Scientist: The target is pyridoxamine 5'-phosphate oxidase from the Terrabacteria group.

Target sequence: MADAGKARDPETRASRPHMKGYGVPQVLEGILPWEWARERLSKSHNYWLMTVRPDCAPHAMPVWGIWLDEAWYCATEARSRKARNLAKNPTCVVCTENADEAVILEGVARLLAASEIPRQAYADYQTKYGWELGSTEGSVLFEVRPRLVFAMPEEEFPKGVTRWNFA

Starting minibinder: SDLDKVFHRLMKLLDNPDGFPKMTKEERKAFLREKMANPEIAEKVEEIMDEALKELDADDLDFAEFQFNLFRQVYQEAKEKRAKAQ

In silico complex, binder last:
Amino acid sequence: MADAGKARDPETRASRPHMKGYGVPQVLEGILPWEWARERLSKSHNYWLMTVRPDCAPHAMPVWGIWLDEAWYCATEARSRKARNLAKNPTCVVCTENADEAVILEGVARLLAASEIPRQAYADYQTKYGWELGSTEGSVLFEVRPRLVFAMPEEEFPKGVTRWNFA
Amino acid sequence: SDLDKVFHRLMKLLDNPDGFPKMTKEERKAFLREKMANPEIAEKVEEIMDEALKELDADDLDFAEFQFNLFRQVYQEAKEKRAKAQ
Repeated sequence: MADAGKARDPETRASRPHMKGYGVPQVLEGILPWEWARERLSKSHNYWLMTVRPDCAPHAMPVWGIWLDEAWYCATEARSRKARNLAKNPTCVVCTENADEAVILEGVARLLAASEIPRQAYADYQTKYGWELGSTEGSVLFEVRPRLVFAMPEEEFPKGVTRWNFA
Repeated sequence: SDLDKVFHRLMKLLDNPDGFPKMTKEERKAFLREKMANPEIAEKVEEIMDEALKELDADDLDFAEFQFNLFRQVYQEAKEKRAKAQ
């Protein structure tokens, strides 16, 4: 059925966040194309990874990561606070580093074996950082597929404020 | 703290007693490239980082990973340069 392509097309999932009090238009004219967000998710050098502590308090840490094929990939020490947080509650937020052109990804981390990570993600990570994804002994590898993505461009506010719903 | 001790060991190995507070990121990268051109130094840096990742607690590990990123980049760069020269 051709609907699978349309259902997975980010452009058909675009909408406005519920921010009427801030002057965000209800109509879709002026929203950003998905490529705007994808480009920034790809190009960010560092990302902010927000996780939930066991006591439900927030945790934030800058990390390296790669965006590929509509998913975000990262490796971290299994014993780290962020990894322990994700093991207990895989809900997380990933933000690009440039808050002037913020892209905010809400998703769920899925712990992966090295064989489950795309070969291209390893290549891209090596190119970006000069380091092999997950090569440190004791690392866990994880994928975050977005459920919601927000674009919050300061320059184009309020017309450029855009939400993509993948859930 | 244990992370402070790891950093001190790295600075001692690199003969950098004042640490990095006076250096920009580019200056730190250049300094590390110079030091890690010596394979004995590079391997000892990697050993110290690897040991730290096994022993530090969860909160220190978050910070160590971030702080080690530049060391990792330069270590791998130096290793690849030596491999090409052989």

Colleague: Every structure and effect on binding here is a computed estimate, presumably sensible but never measured.

Scientist: What happens in the first round, with A58D and E65V?

Colleague: The pair ranks worse, and the variant cannot be placed reliably on the target. In the parent, both positions lie in the binder's fourth helix. Ala58 nestles against the target's Ser80, Arg81 and Arg84, while Glu65 hydrogen-bonds to its Thr76 and forms a salt bridge with its Lys82. Valine can make neither polar interaction, but either substitution could be responsible.

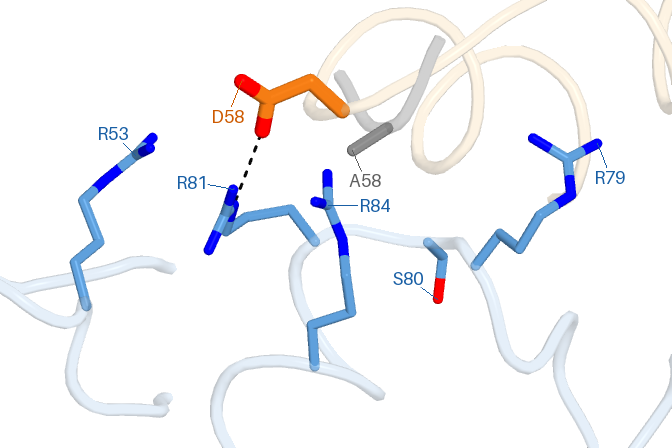
A58D near target Arg79, Ser80, Arg81 and Arg84, with the old side chain gray, the new one orange and target residues blue. Each close-up shows one of several predicted models, with close polar atoms joined by dashes; the discussion ignores those that don't recur across predictions.

Scientist: How about D18G with F66V?

Colleague: The ranking is about the same, so the parent stays. Binder position 18 is in a loop and makes no lasting target contact either way. Phe66, in the fourth helix, rests against the target's Pro62, whereas the smaller valine only grazes Met61 and Pro62. The full aromatic ring seems dispensable here.

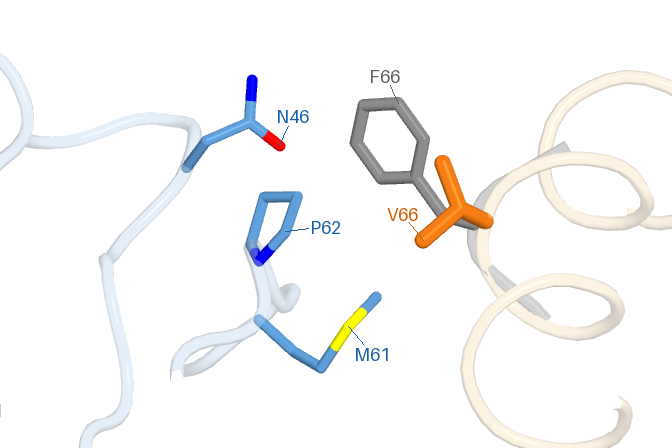
F66V beside target Asn46, Met61 and Pro62.

Scientist: And R72H?

Colleague: Predicted affinity is lower. The binder's Arg72, further along the same helix, lies against the target's Trp131, and histidine does too, so the contacts alone don't explain the loss. Arginine's longer reach and positive charge may suit the tryptophan ring better than a short, mostly neutral histidine.

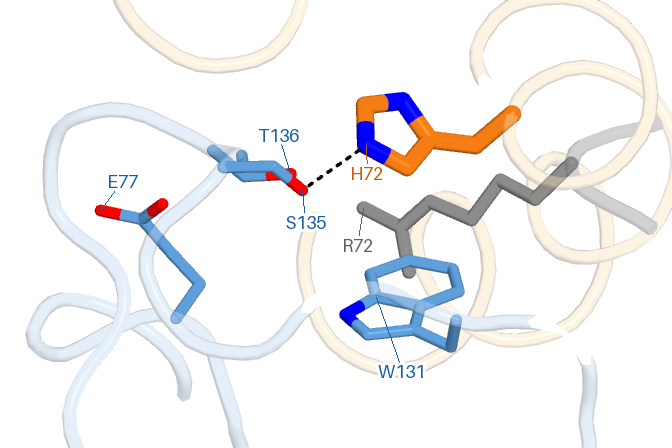
R72H with target Glu77, Trp131 and Thr136.

Scientist: What does L53K do?

Colleague: It leaves predicted affinity essentially unchanged and is not kept. Leu53, in the binder's third helix, touches the target's Glu77 and hydrogen-bonds to its Arg79 through the backbone. Lysine keeps that bond, which needs no particular side chain, but loses the Glu77 contact. Some other interactions also go, including the backbone bond from binder Lys54 to Arg79, at no evident cost.

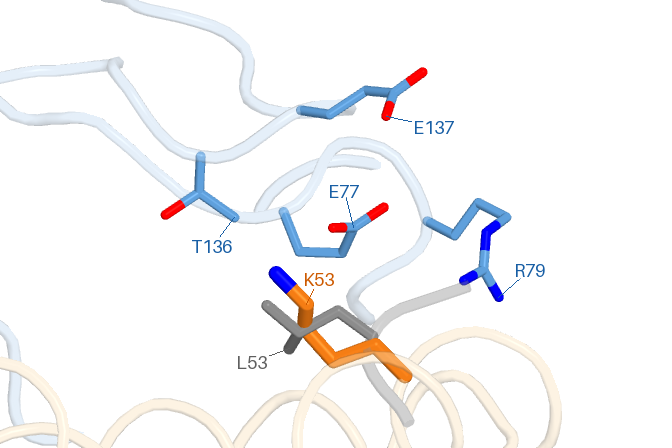
L53K near target Glu77, Arg79, Thr136 and Glu137.

Scientist: What about R72Y together with Y75L?

Colleague: This variant ranks level with the parent, which stays. The binder's Tyr72 keeps arginine's contact with the target's Trp131 and also reaches Thr136, while binder Gln76 loses touch with Trp131. Neither residue at binder position 75 engages the target consistently. A long aromatic side chain can apparently stand in for arginine, at least alongside Leu75.

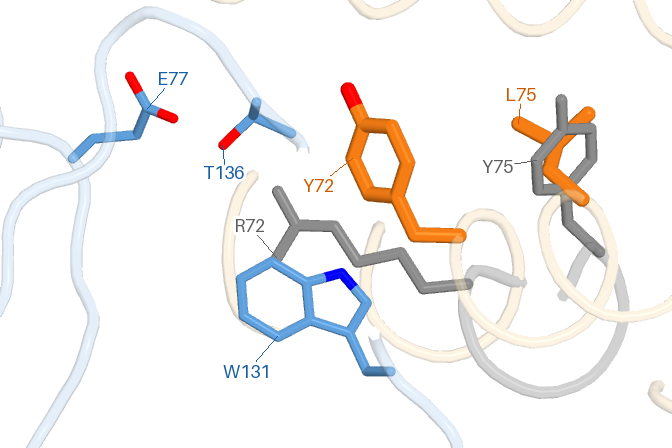
R72Y and Y75L with target Glu77, Trp131 and Thr136.

Scientist: And if E47K comes with F63A?

Colleague: There is no clear predicted change, and neither is kept. Position 47, in the binder's third helix, has no sustained target contact with either charge. Phe63, in the fourth, leans on the target's Met61, and alanine gives up that contact. It seems to contribute little, unless the charge reversal masks a loss.

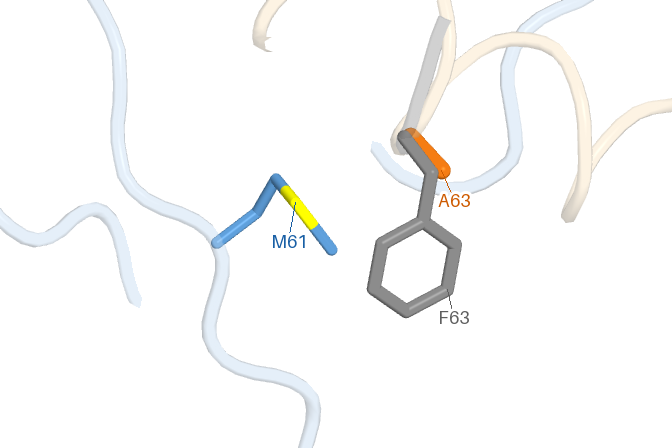
F63A beside target Met61.

Scientist: How does E65R fare?

Colleague: It is predicted to weaken binding. The binder's Glu65 sits near the target's Glu77, a like charge, and arginine turns that into a salt bridge while also bonding to the backbone of target Ala75. However, the hydrogen bond to target Thr76 and the salt bridge with Lys82 disappear. Those probably outweigh the repulsion, so the site should be judged by all its neighbors.

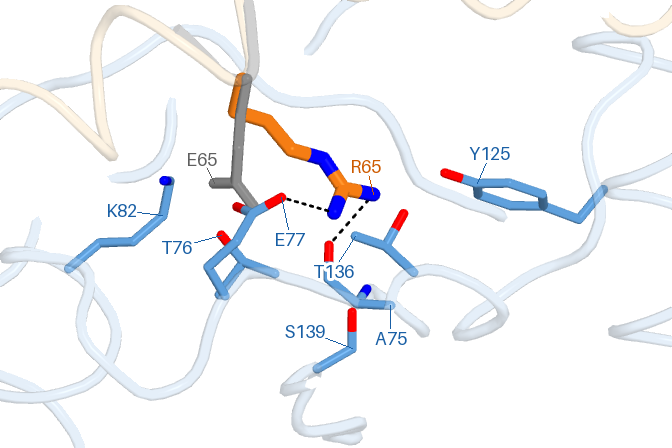
E65R among target Ala75, Thr76, Glu77 and Lys82.

Scientist: What comes of F63W?

Colleague: It brings a predicted gain, and this variant becomes the parent. The binder's Trp63 meets the target's Met61 just as phenylalanine does, with no new partner. Methionine's flexible, sulfur-containing side chain sits well against aromatic rings, so the broader indole may cover it more fully. That could add something even though losing the smaller ring shows no clear cost.

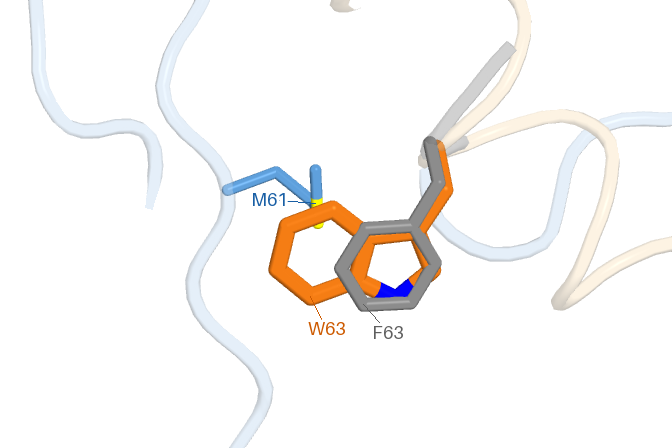
F63W beside target Met61.

Scientist: From there, what do A58D and W63A do?

Colleague: Together they rank lower, so Trp63 stays. The binder's Asp58 trades alanine's close fit and backbone hydrogen bond for salt bridges with the target's Arg81 and Arg84, while Ala63 no longer reaches Met61. Binder Asp59 loses its own bridge to Arg81, and Asp62 its bond to target His59. Removing the tryptophan could account for the loss, so the effect of Asp58 remains uncertain.

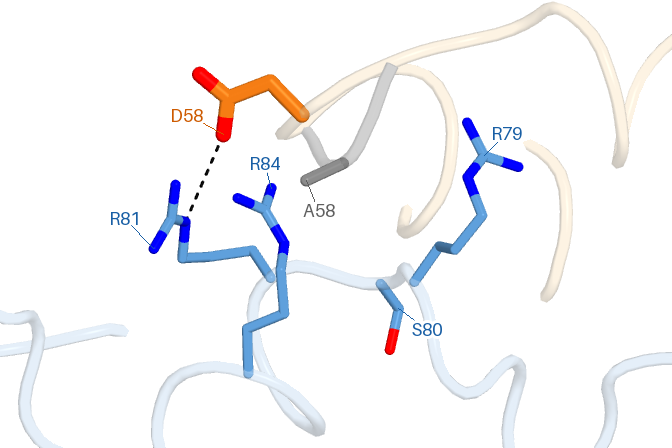
A58D with target Arg79, Ser80, Arg81 and Arg84.

Scientist: What about D62L?

Colleague: Predicted affinity is far lower, and no trustworthy bound arrangement emerges. In the parent's fourth helix, Asp62 hydrogen-bonds to the target's His59 and to the backbone of Arg81 and Lys82, and it also pairs with the charge of Lys82. Leucine is similar in size but can do none of this. The carboxylate is probably a central anchor, held where the target's backbone amides and a positive side chain converge.

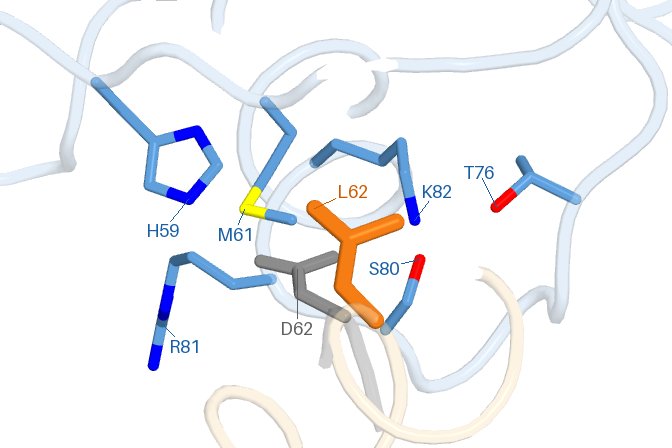
D62L, overlaid on the parent's pose, with target His59, Met61, Arg81 and Lys82.

Scientist: And Q76G?

Colleague: That ranks higher and is carried forward. Gln76, late in the binder's fourth helix, lies against the target's Trp131, whereas glycine merely brushes Gly130. The binder's Tyr75 now meets Trp131, although its Gln73 loses a hydrogen bond to the backbone of target Tyr129. Glycine usually destabilizes a helix, but here removing the side chain may let the helix settle more comfortably against the target loop.

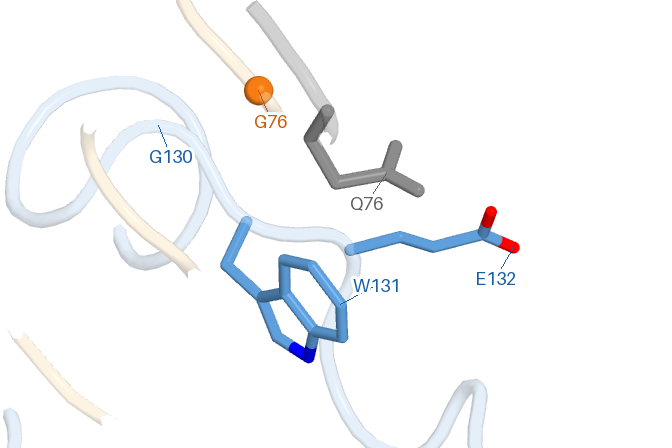
Q76G near target Gly130, Trp131 and Glu132.

Scientist: What is the effect of A58R?

Colleague: The variant ranks about the same, and alanine stays. The binder's Arg58 lies along the target's Arg79 and Arg84, close to the latter's like charge, and gives up alanine's contacts with Ser80 and Arg81. Binder Asp59 switches its salt bridge from Arg81 to Arg84, and Asp62 loses target His59 but gains Ser80. This edge of the interface seems able to rearrange around a large residue.

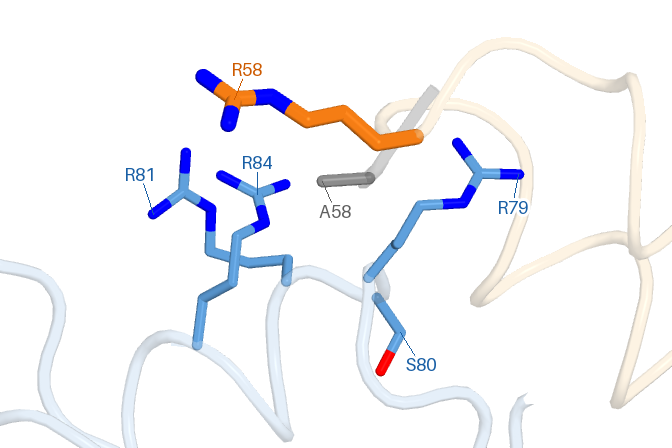
A58R with target Arg79, Ser80, Arg81 and Arg84.

Scientist: How does G76A compare?

Colleague: It is a predicted loss, so glycine remains. Where the binder's Gly76 only skims the target's Gly130, alanine touches Trp131, as glutamine does. Both side chains rank below glycine, which suggests that even a methyl group crowds this spot. An added contact is not necessarily a favorable one.

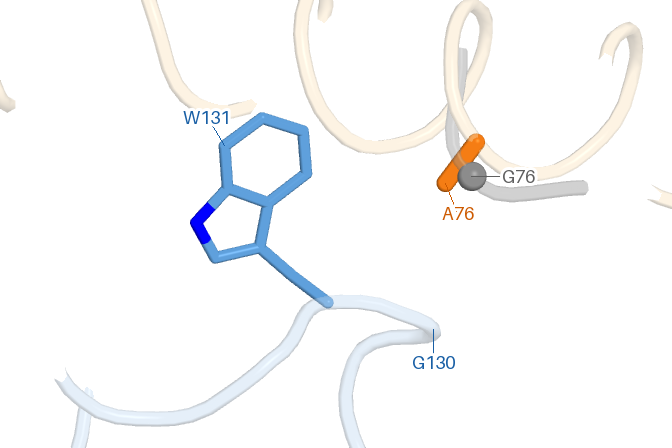
G76A beside target Gly130 and Trp131.

Scientist: What about L53A with L61S?

Colleague: The pair ranks far worse, with no dependable placement on the target. In the parent, Leu53 touches the target's Glu77 and Thr136, while Leu61, in the fourth helix, lies against its Glu77, Arg79 and Ser80. Shortening both removes nonpolar surface that probably covers this stretch and may also support the binder's own fold. Position 53 tolerates lysine in an earlier round, which casts suspicion on L61S, but lysine is much longer than alanine, so the blame cannot be assigned.

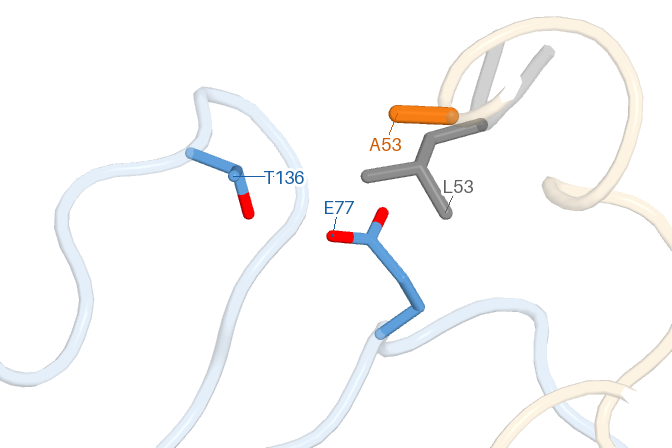
L53A, overlaid on the parent's pose, with target Glu77 and Thr136.

Scientist: And K25E?

Colleague: Predicted binding is weaker. Position 25 is in the binder's second helix, and neither lysine nor glutamate keeps any regular contact with the target, so the contacts offer no explanation. A charge reversal could act through longer-range electrostatics or the binder's fold, but that is speculation.

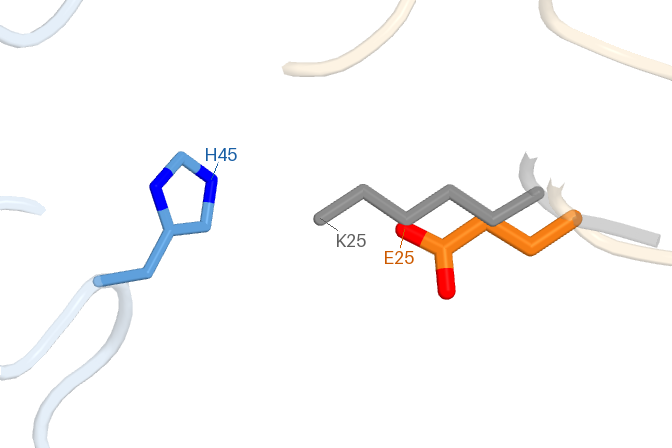
K25E with target His45.

Scientist: What happens with E55D and R72I?

Colleague: They bring a large predicted loss. Glu55, in the binder's third helix, lightly touches the target's Arg79, and the shorter aspartate does not. The binder's Ile72 still meets the target's Trp64 and Trp131, as Arg72 does in this parent, but binder Leu53 comes away from Glu77 and Thr136. A short, branched side chain may fit the tryptophans poorly and shift the binder, though E55D could share responsibility.

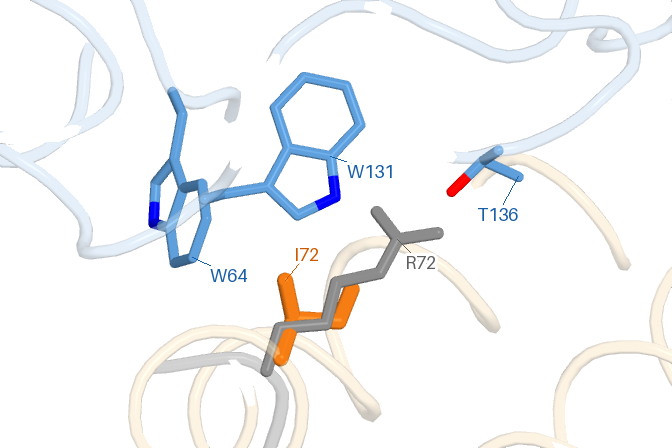
R72I with target Trp64, Trp131 and Thr136.

Scientist: And R72A by itself?

Colleague: It ranks far lower, and the complex can no longer be modelled with confidence. Alanine removes nearly all of the side chain that the binder lays against the target's Trp64 and Trp131. With no accompanying substitution, this shows that position 72 matters in the predictions. Reach and a broad, flat end seem the likely requirements, since arginine and tyrosine have both, while the variants with histidine, isoleucine and alanine all fall behind.

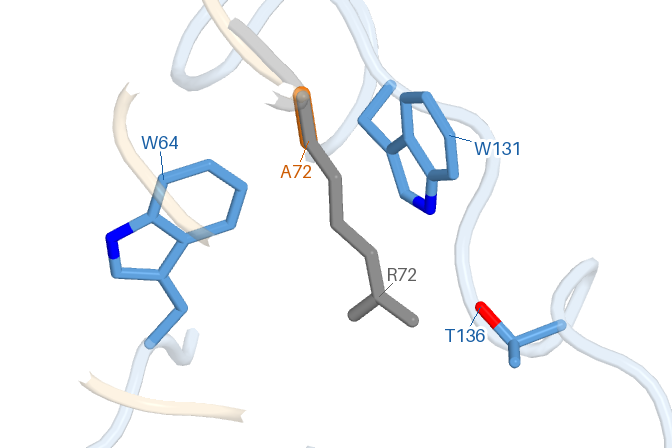
R72A with target Trp64, Trp131 and Thr136.

Scientist: What do P21Y and D57P do?

Colleague: They are predicted to strengthen binding, and both are kept. Binder loop position 21 has no persistent target contact with either residue. Position 57, in the loop before the fourth helix, only grazes the target's Arg79 before and after. Nearby, binder Ala58 shifts from Ser80 and Arg81 to Arg79, losing its backbone bond, while Asp59 gains a salt bridge with target Arg84 and Asp62 touches Ser80. Proline may stiffen the entry to the helix, but neither substitution can take the credit alone.

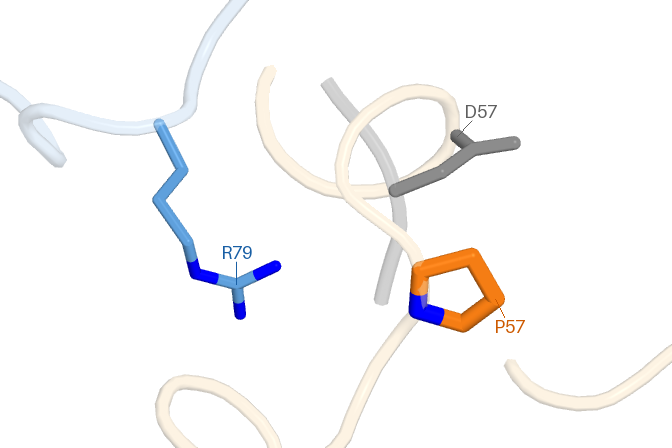
D57P beside target Arg79.

Scientist: Which design comes out best overall?

Colleague: That one, which carries P21Y, D57P, F63W and Q76G. It ranks far better than the starting design, and its interface is predicted with confidence.

Final sequence: SDLDKVFHRLMKLLDNPDGFYKMTKEERKAFLREKMANPEIAEKVEEIMDEALKELPADDLDWAEFQFNLFRQVYGEAKEKRAKAQ

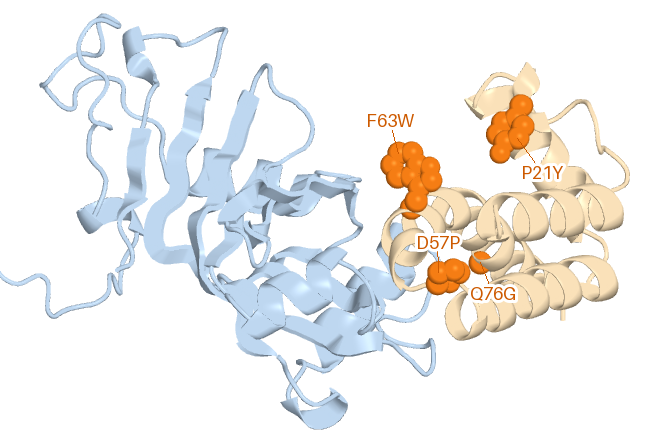
The whole final complex, with the target pale blue, the binder pale orange and side chains that differ from the start as orange spheres.

Scientist: So what does this target want from a binder?

Colleague: The predictions favor a helix with acidic anchors at one end and long or aromatic side chains further along. The binder's Asp62 should engage the target's Lys82 and the backbone of Arg81 and Lys82, with Glu65 bonding to target Thr76 and Lys82. Binder position 72 needs reach against the target's Trp64 and Trp131, with arginine the best-supported choice. Tryptophan is preferred at binder position 63, over target Met61, and glycine at 76, where it seems to leave room for Tyr75 to meet Trp131.

The predictions also favor keeping the binder's Leu53 and Leu61 around the target's Glu77 and Arg79, and retaining Tyr21 and Pro57 as a pair. Binder positions 58 and 66 appear more forgiving. They weigh against leucine in place of Asp62, a charge reversal at 65 or 25, a short residue at 72, even a small side chain at 76, and shrinking both leucines together.